# A helical minibinder against a histidine-containing phosphotransfer protein

An isoleucine stands out at this binding site, a hydrophobic side chain set among the glutamates and lysines of one target helix. The target is a histidine-containing phosphotransfer protein from Pentapetalae, and the binder has 94 residues. All structures and effects on binding described here are computed, not measured, and may be mistaken.

Target sequence: MAANRQALNEQLQKIVDSLKEQGMLDKQFGLVHSLKESNSPFFLAEIIPMFCQNVQTILRDLTQTLDKEPVNYYDLEEYCIKLKGCTSSIGARRMALACVTLRQASENKNKDGCILALNGIKHEYYNLQSSLDSIVQLERRILCHNA

Starting binder: SERAERRRLRPFIYYLLWQIQSILFELQDLLEERSARGRRRARRAFRRAERYFRELERAIRRASGRGMRREVRSFTRSRDRLQRELDELREQAR

Folding the sequences together gives this model.
């Protein structure tokens, strides 16, 4: 019903606002949202899973690169640059800043520093992922009430 | 079916728009380095962006042929904005 849908929308906005207050998302998240058409349902439910899949792929590539002997720091930097790009694009501020630390360690060929920085990025991702999953589920529920 | 085709086409176009935006952020960082390595990486990133723009143009034409008139207007506005940003970055790189 309309009141229930309004409550769901308010809950969704509160999660987004909380993430922005924590610095886990920035104003760029709103700009990505501006790419949607007003009658284009499932926008967040489509973009967020693609972001998460992209991040997971890059994190796996970073992990595999660090596991090799010797470490290919050129490849590590390439993956880090891509990760910073996609996290910046969706407004994942904490993750994007954590990528700076990884890149600095990679430029110094500091393997232990790279491992530590990569774990920091993973930590930021898993914290953000939980909230992003909630956003996706809420958007799906809102659209189900429209049917 | 045509309805199923439209359902697959919209998220694909969003994916392309988002990928281009991600590359624009990569380019900002790479060009600020003002290094030979950064410039080489930027050249590859420009080529990646150009490939995504070509795919995006094809996908928008397909959407136009499927009667997605309102969506196509929105997609085209977003594409044009991203193209202007890419062109500005190209000028910085010269």
């Amino acid at each position: 019903m309309a009141a229930n849908r309004q409550a769901l929308n308010e809950q969704l906005q509160k999660i987004v606002d909380s993430l922005k207050e924590q610095g886990m998302l920035d104003k760029q998240f709103g700009l990505v949202h501006s790419l949607k058409e007003s009658n284009s349902p499932f926008f967040l439910a489509e973009i967020i899973p693609m972001f998460c899949q992209n991040v997971q792929t890059i994190l796996r590539d970073l992990t595999q690169t660090l596991d090799k002997e010797p470490v290919n720091y050129y490849d590590l930097e390439e993956y880090c640059i891509k990760l910073k790009g996609c996290t910046s694009s969706i407004g994942a501020r904490r993750m994007a800043l954590a990528c700076v630390t990884l890149r600095q360690a990679s430029e110094n060929k500091n393997k232990d520093g790279c491992i530590l920085a990569l774990n920091g990025i993973k930590h930021e991702y898993y914290n953000l992922q939980s909230s992003l999953d909630s956003i996706v589920q809420l958007e799906r529920r809102i659209l189900c009430h429209n049917a | 079916s045509e309805r199923a085709e439209r359902r697959r086409l919209r998220p694909f176009i969003y994916y392309l728009l988002w990928q281009i935006q991600s590359i624009l952020f990569e380019l900002q960082d790479l060009l600020e380095e003002r290094s030979a390595r950064g410039r080489r990486r930027a050249r590859r990133a420009f080529r990646r962006a150009e490939r995504y723009f070509r795919e995006l143009e094809r996908a928008i034409r397909r959407a136009s042929g499927r009667g997605m008139r309102r969506e196509v207007r929105s997609f085209t506005r977003s594409r044009d904005r991203l193209q202007r940003e890419l062109d500005e970055l190209r000028e910085q790189a010269r």

The binder's first helix supplies most of the interface. Its second helix faces target Tyr74, Glu77, Glu78 and that isoleucine, Ile81, while its third lies beside the target loop from Lys36 to Ser40. Each round alters the template, meaning the best design so far, and is judged against it.

## The first helix and its flanks

Round 1 combines Trp18→Leu and Ser22→Tyr in the first helix with Arg37→Lys and Arg41→Ala in the second, and predicted affinity falls. Leu18 rests on target Ile47, giving up tryptophan's contacts with Phe51, Asn54 and Cys86 and its hydrogen bond to Ser89, although binder Tyr22 covers some of that surface. Lys37 preserves the salt bridge to target Glu77. Ala41 loses nearly all of arginine's packing and charge pairing, a plausible but unisolated cause. The template stands.

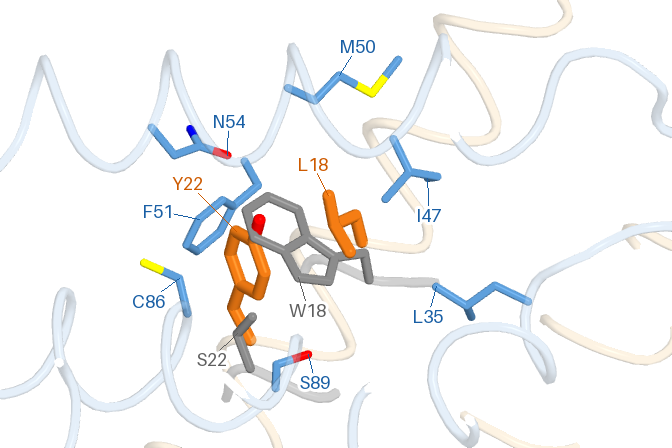
Trp18→Leu and Ser22→Tyr, with old side chains in gray, new ones in orange, and target residues including Ile47, Phe51 and Cys86 in blue. These views use one predicted model apiece and draw its polar contacts as dashes; the text follows the consensus of the predictions, so the two can differ.

Round 2 joins Arg37→Lys to the third-helix changes Ser74→Asp and Ser78→Val, and is predicted to boost binding. Val78 settles against target Leu35, which serine only grazes, and Lys37 adds contact with target Tyr74 while still pairing with Glu77. Asp74 trades serine's contact with target Glu37 for a faint approach to Ser38 and Asn39. Better hydrophobic cover of Leu35 may contribute, but the credit belongs to the set, which enters the template.

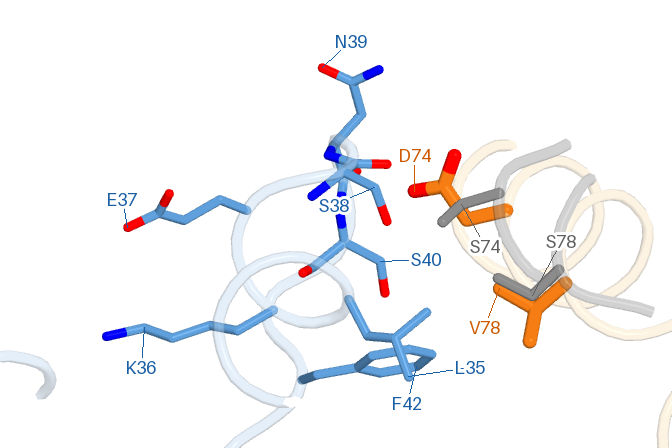
Ser74→Asp and Ser78→Val beside target Leu35, Glu37, Ser38 and Asn39.

## The surfaces around target Ile81 and Ser89

Round 3 makes Arg41→Ile in the second helix, and predicted affinity is essentially unchanged. Arginine forms salt bridges to target Glu77 and Glu78, hydrogen-bonds to the backbone of Tyr74 and lies against Ile81, but also sits near the positive Arg103. Isoleucine retains only the Ile81 contact. Relief from repulsion may offset the lost interactions. The template keeps arginine.

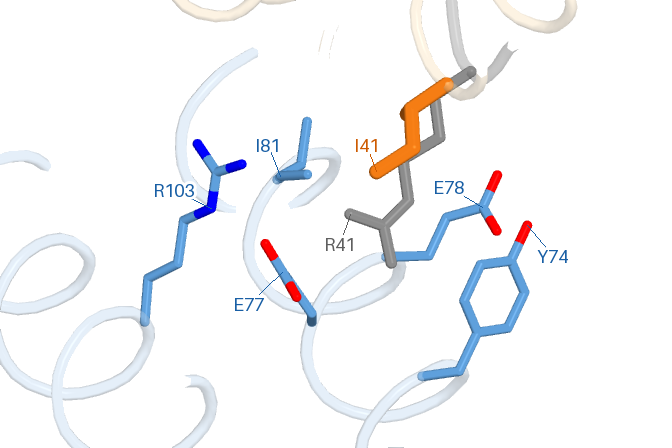
Arg41→Ile facing target Tyr74, Glu77, Glu78, Ile81 and Arg103.

In round 4, Gln21→Met in the first helix leaves predicted affinity about level. Glutamine's hydrogen bonds to target Gln28 and Ser89 give way to packing against Leu35 and Ser89. This border between polar and nonpolar surface seems to accept either chemistry, and the change is not adopted.

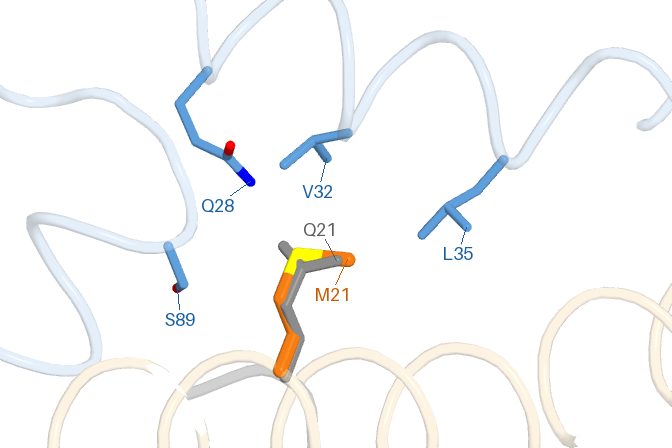
Gln21→Met near target Gln28, Val32, Leu35 and Ser89.

Round 5 brings Gln19→Ile, Glu26→Lys, Lys37→Ala and Arg48→Gly, and predicted affinity falls sharply. The binder docks differently, with positions 26, 37 and 48 making no lasting contact and Ile19 merely brushing target Ile47. In the template, Glu26 lies against target Ile81 and Lys82, so reversing its charge could introduce repulsion. Ala37 also forfeits the bridge to target Glu77, and glycine may loosen the second helix. The set is discarded.

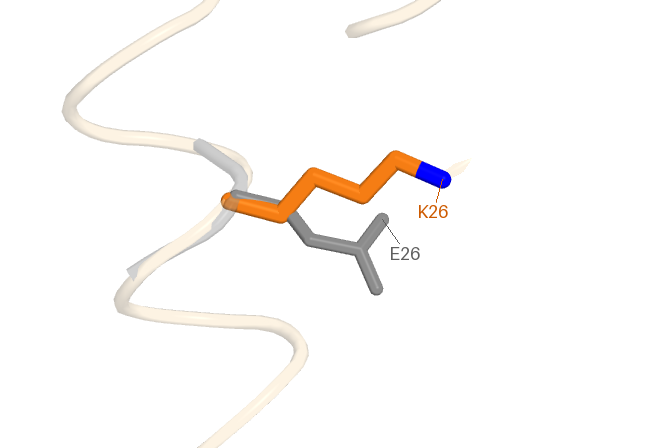
Glu26→Lys with the old binder superposed on the new pose, where no target residue is near enough to draw.

With Arg41→Leu in round 6, predicted affinity holds roughly steady. Like isoleucine, leucine keeps only target Ile81 among arginine's partners, while binder Lys37 gains a salt bridge to target Glu107. An aliphatic side chain of this size appears to be an even trade for arginine, and the template is unaltered.

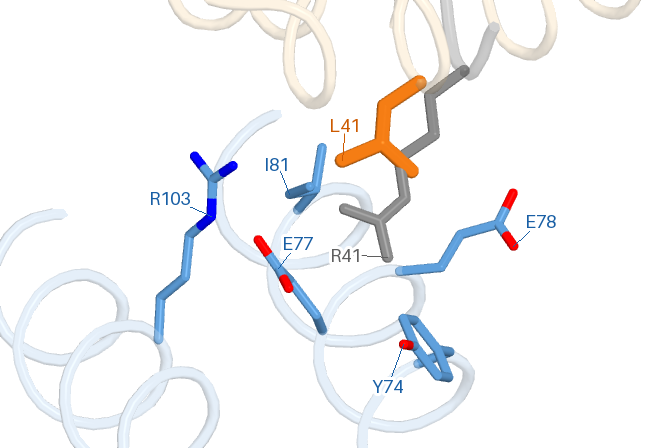
Arg41→Leu beside target Ile81, with Tyr74, Glu77, Glu78 and Arg103 nearby.

Round 7 makes Arg41→Phe, and predicted affinity rises. The ring spans target Tyr74, Glu77, Glu78 and Ile81. It probably succeeds by matching arginine's broad coverage, which leucine and isoleucine lack, without placing a positive charge near target Arg103. Farther away, binder Arg10 gains a hydrogen bond to target Ser40, and binder Trp18 reaches target Leu35. Phe41 joins the template.

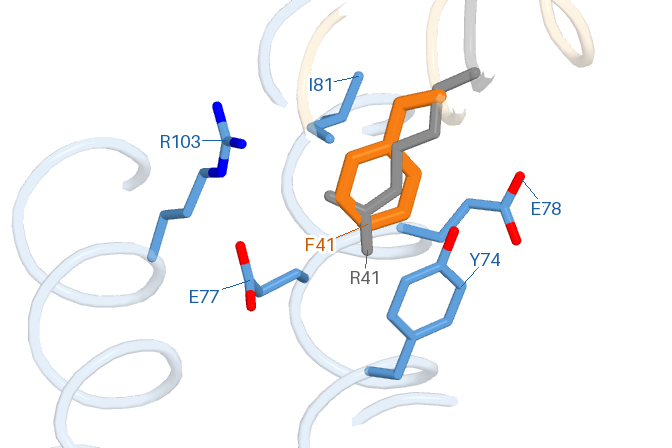
Arg41→Phe among target Tyr74, Glu77, Glu78, Ile81 and Arg103.

Round 8 applies Trp18→Leu alone, with little effect on predicted affinity. Tryptophan here touches target Leu35, Ile47, Phe51, Ser89 and Ile90, whereas leucine sits on Ile47, Met50 and Phe51. The hydrogen bond to target Ser89 passes from binder Gln21 to Ser22. A smaller hydrophobe apparently suffices, suggesting that this change alone does not explain round 1. The template retains tryptophan.

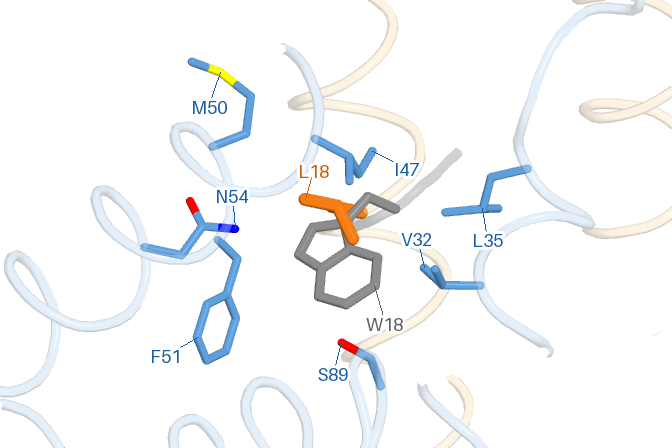
Trp18→Leu near target Leu35, Ile47, Met50 and Phe51.

Round 9, comprising Leu17→Ile, Phe25→Lys, Glu33→Pro and Glu71→Gly, is predicted to diminish binding. Ile17 makes firmer contact with target Leu35, and Lys25 keeps phenylalanine's contacts with target Ser88 and Ser89 while hydrogen-bonding to Gln28. However, Pro33 loses the salt bridge to target Arg103, and Gly71 no longer reaches target Glu37. Proline and glycine both tend to destabilize helices, which may compound these losses. None is kept.

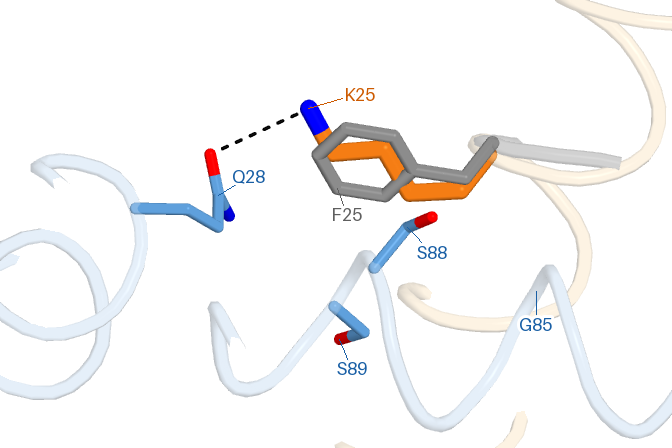
Phe25→Lys beside target Gln28, Gly85, Ser88 and Ser89.

In round 10, Lys37→Arg restores the starting residue, and predicted affinity scarcely moves. Arginine maintains the salt bridge to target Glu77 without lysine's packing against Tyr74 and Glu77. Either positive side chain seems to suit this acidic edge, and lysine stays.

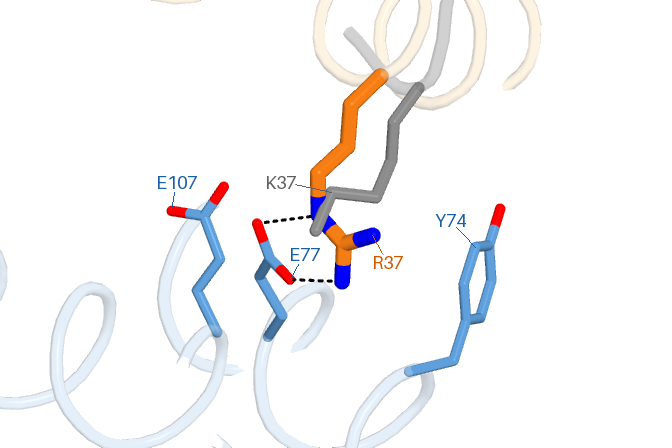
Lys37→Arg near target Tyr74, Glu77 and Glu107.

Round 11 introduces Glu26→Arg, Phe41→Val and Phe75→Trp, and predicted affinity falls steeply. No reliable binding arrangement emerges, so new contacts cannot explain the result. Judging from the template, valine may be too short to cover target Tyr74 and Ile81, and arginine may repel target Lys82. Tryptophan also adds bulk where binder Phe75 meets target Glu37. The template is retained.

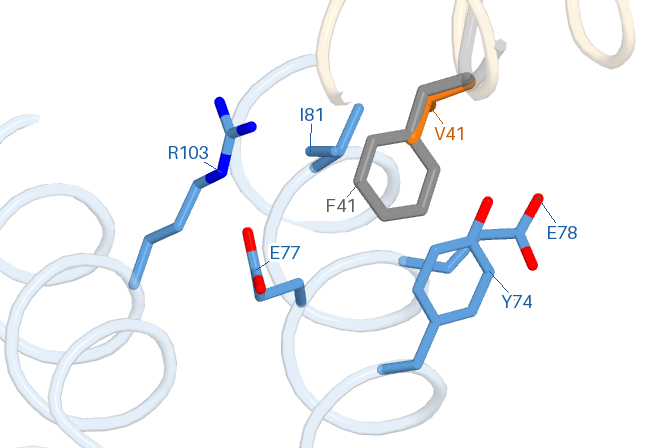
Phe41→Val, with the variant superposed on the template's pose, near target Tyr74, Glu78 and Ile81.

Round 12 places Tyr15→Ile, Glu26→Tyr and Glu33→Tyr along the first helix, and is predicted to diminish binding greatly. Ile15 still meets target Met50, but Tyr26 keeps target Ile81 while losing Lys82, and Tyr33 abandons the bridge to target Arg103. Binder Arg10 and Tyr14 also lose polar links to the target loop. Removing acids opposite basic residues is a likely cost, and the changes are dropped.

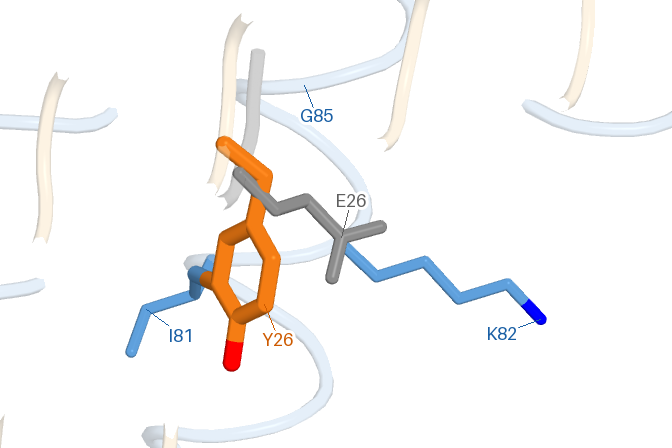
Glu26→Tyr facing target Ile81, Lys82 and Gly85.

## The target loop and the adjoining hydrophobic patch

Round 13 combines Arg10→Gln, Tyr14→Lys and Leu17→Phe, and predicted affinity stays much the same. Gln10 gives up salt bridges to target Glu37 and Glu46. Lys14 loses tyrosine's packing against target Lys36, Phe43 and Ile47, but pairs with Glu46 and hydrogen-bonds to the backbone of Pro41, perhaps compensating. Phe17, like leucine, only skims target Leu35. The template does not change.

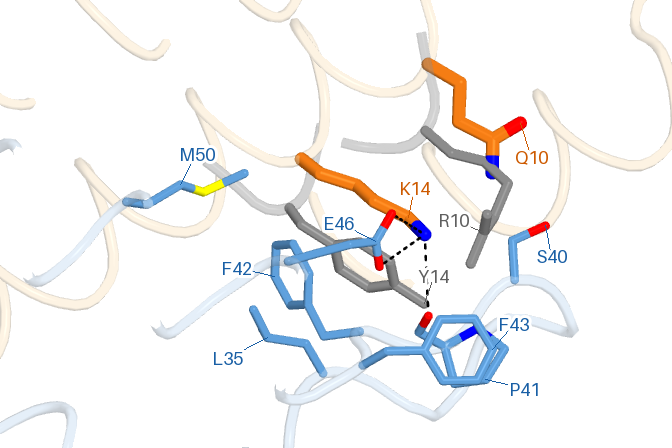
Tyr14→Lys and Arg10→Gln near target Ser40, Pro41, Phe42 and Glu46.

With Arg10→Tyr, Tyr14→Ser, Trp18→His and Glu71→Ile in round 14, predicted affinity falls a long way. The variant cannot be placed on the target with confidence, leaving only the old contacts as a guide. Tyr10 cannot form arginine's salt bridges, and Ser14 offers neither a ring nor a replacement charge. His18 may also be too polar for target Ile47 and Phe51. All four are set aside.

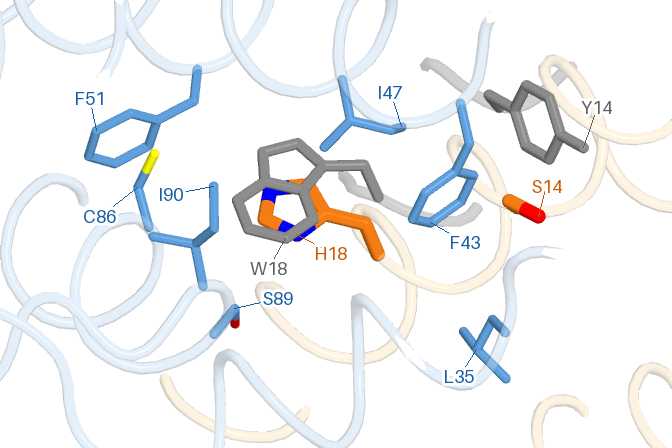
Trp18→His and Tyr14→Ser with target Leu35, Phe43, Ile47 and Phe51.

Round 15 makes Phe25→Trp, Glu33→Gln, Arg70→Lys and Arg81→Tyr, and is predicted to diminish binding severely. Trp25 exchanges target Gln28 for Gly85, and Gln33 reduces the salt bridge with target Arg103 to a hydrogen bond. On the third helix, Tyr81 loses arginine's hydrogen bonds to target Ser34, and Lys70 loses an already faint loop contact. Binder Arg10 and Tyr14 shed loop interactions too, so the cost may be spread across the interface. Nothing is carried forward.

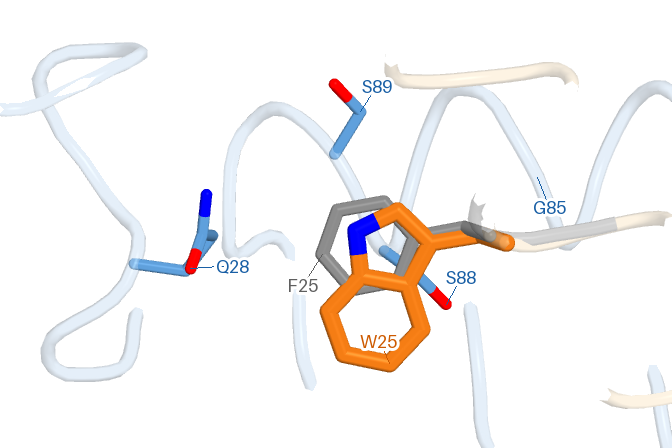
Phe25→Trp beside target Gln28, Gly85, Ser88 and Ser89.

Round 16 brings Arg8→Ala, Pro11→Ser, Trp18→Leu and Gln21→Leu to the first helix, and predicted affinity rises. Position 8 remains off the interface. Ser11 hydrogen-bonds to target Glu46, which proline only rests against, and may also make the helix more regular. Leu18 covers target Met50 and Phe51, while binder Leu21 and Leu17 meet target Leu35 and binder Ser22 takes over the hydrogen bond to target Ser89. Since Trp18→Leu alone is neutral, the gain probably depends on the other changes or on the combination. All four are adopted.

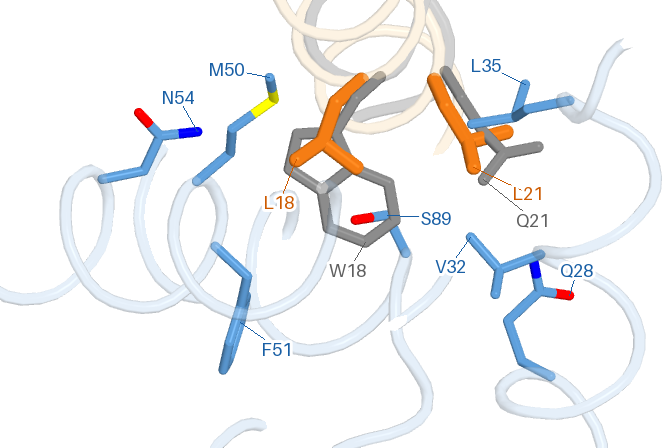
Trp18→Leu and Gln21→Leu near target Leu35, Met50, Phe51 and Ser89.

## The interface as a whole

The design from round 16 is the best overall, with a confidently modelled interface and predicted affinity far above the starting binder's. It carries Arg8→Ala, Pro11→Ser, Trp18→Leu, Gln21→Leu, Arg37→Lys, Arg41→Phe, Ser74→Asp and Ser78→Val.

Final binder: SERAERRALRSFIYYLLLQILSILFELQDLLEERSAKGRRFARRAFRRAERYFRELERAIRRASGRGMRREVRDFTRVRDRLQRELDELREQAR

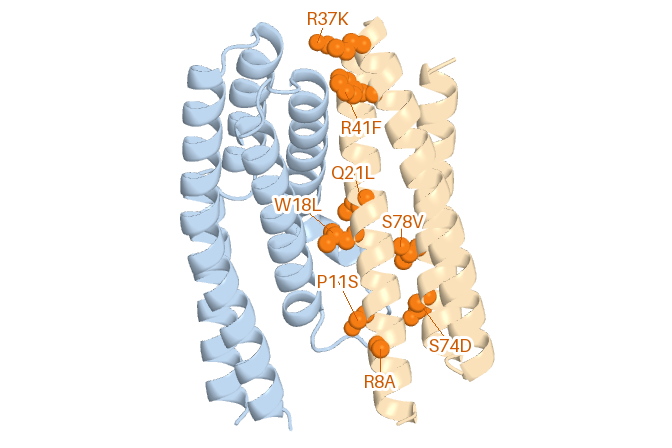
The final complex, with the target in pale blue, the binder in pale orange and side chains that differ from the start as orange spheres.

The predictions favor hydrophobic cover of two target regions. Over Tyr74 and Ile81 they prefer phenylalanine at binder position 41, the only change to improve the design on its own. Over target Leu35, Met50 and Phe51 they favor nonpolar side chains at binder positions 15, 17, 18, 21 and 78, with leucine or tryptophan serving at 18.

Around these regions, the predictions favor complementary polar groups: acids at binder positions 26, 29 and 33 opposite target Lys82, Lys84 and Arg103, and bases at binder positions 37 and 44 opposite target Glu77 and Glu78. Binder Ser11, Tyr14, Ser22 and Arg81 supply hydrogen bonds, although lysine at 14 is tolerated in one combination. The evidence on what to avoid comes from grouped changes and is less certain, but it argues against replacing Glu26 or Glu33, shrinking position 41 to alanine or valine, stripping contacts from the target loop without replacement, and putting proline or glycine into the binder's helices.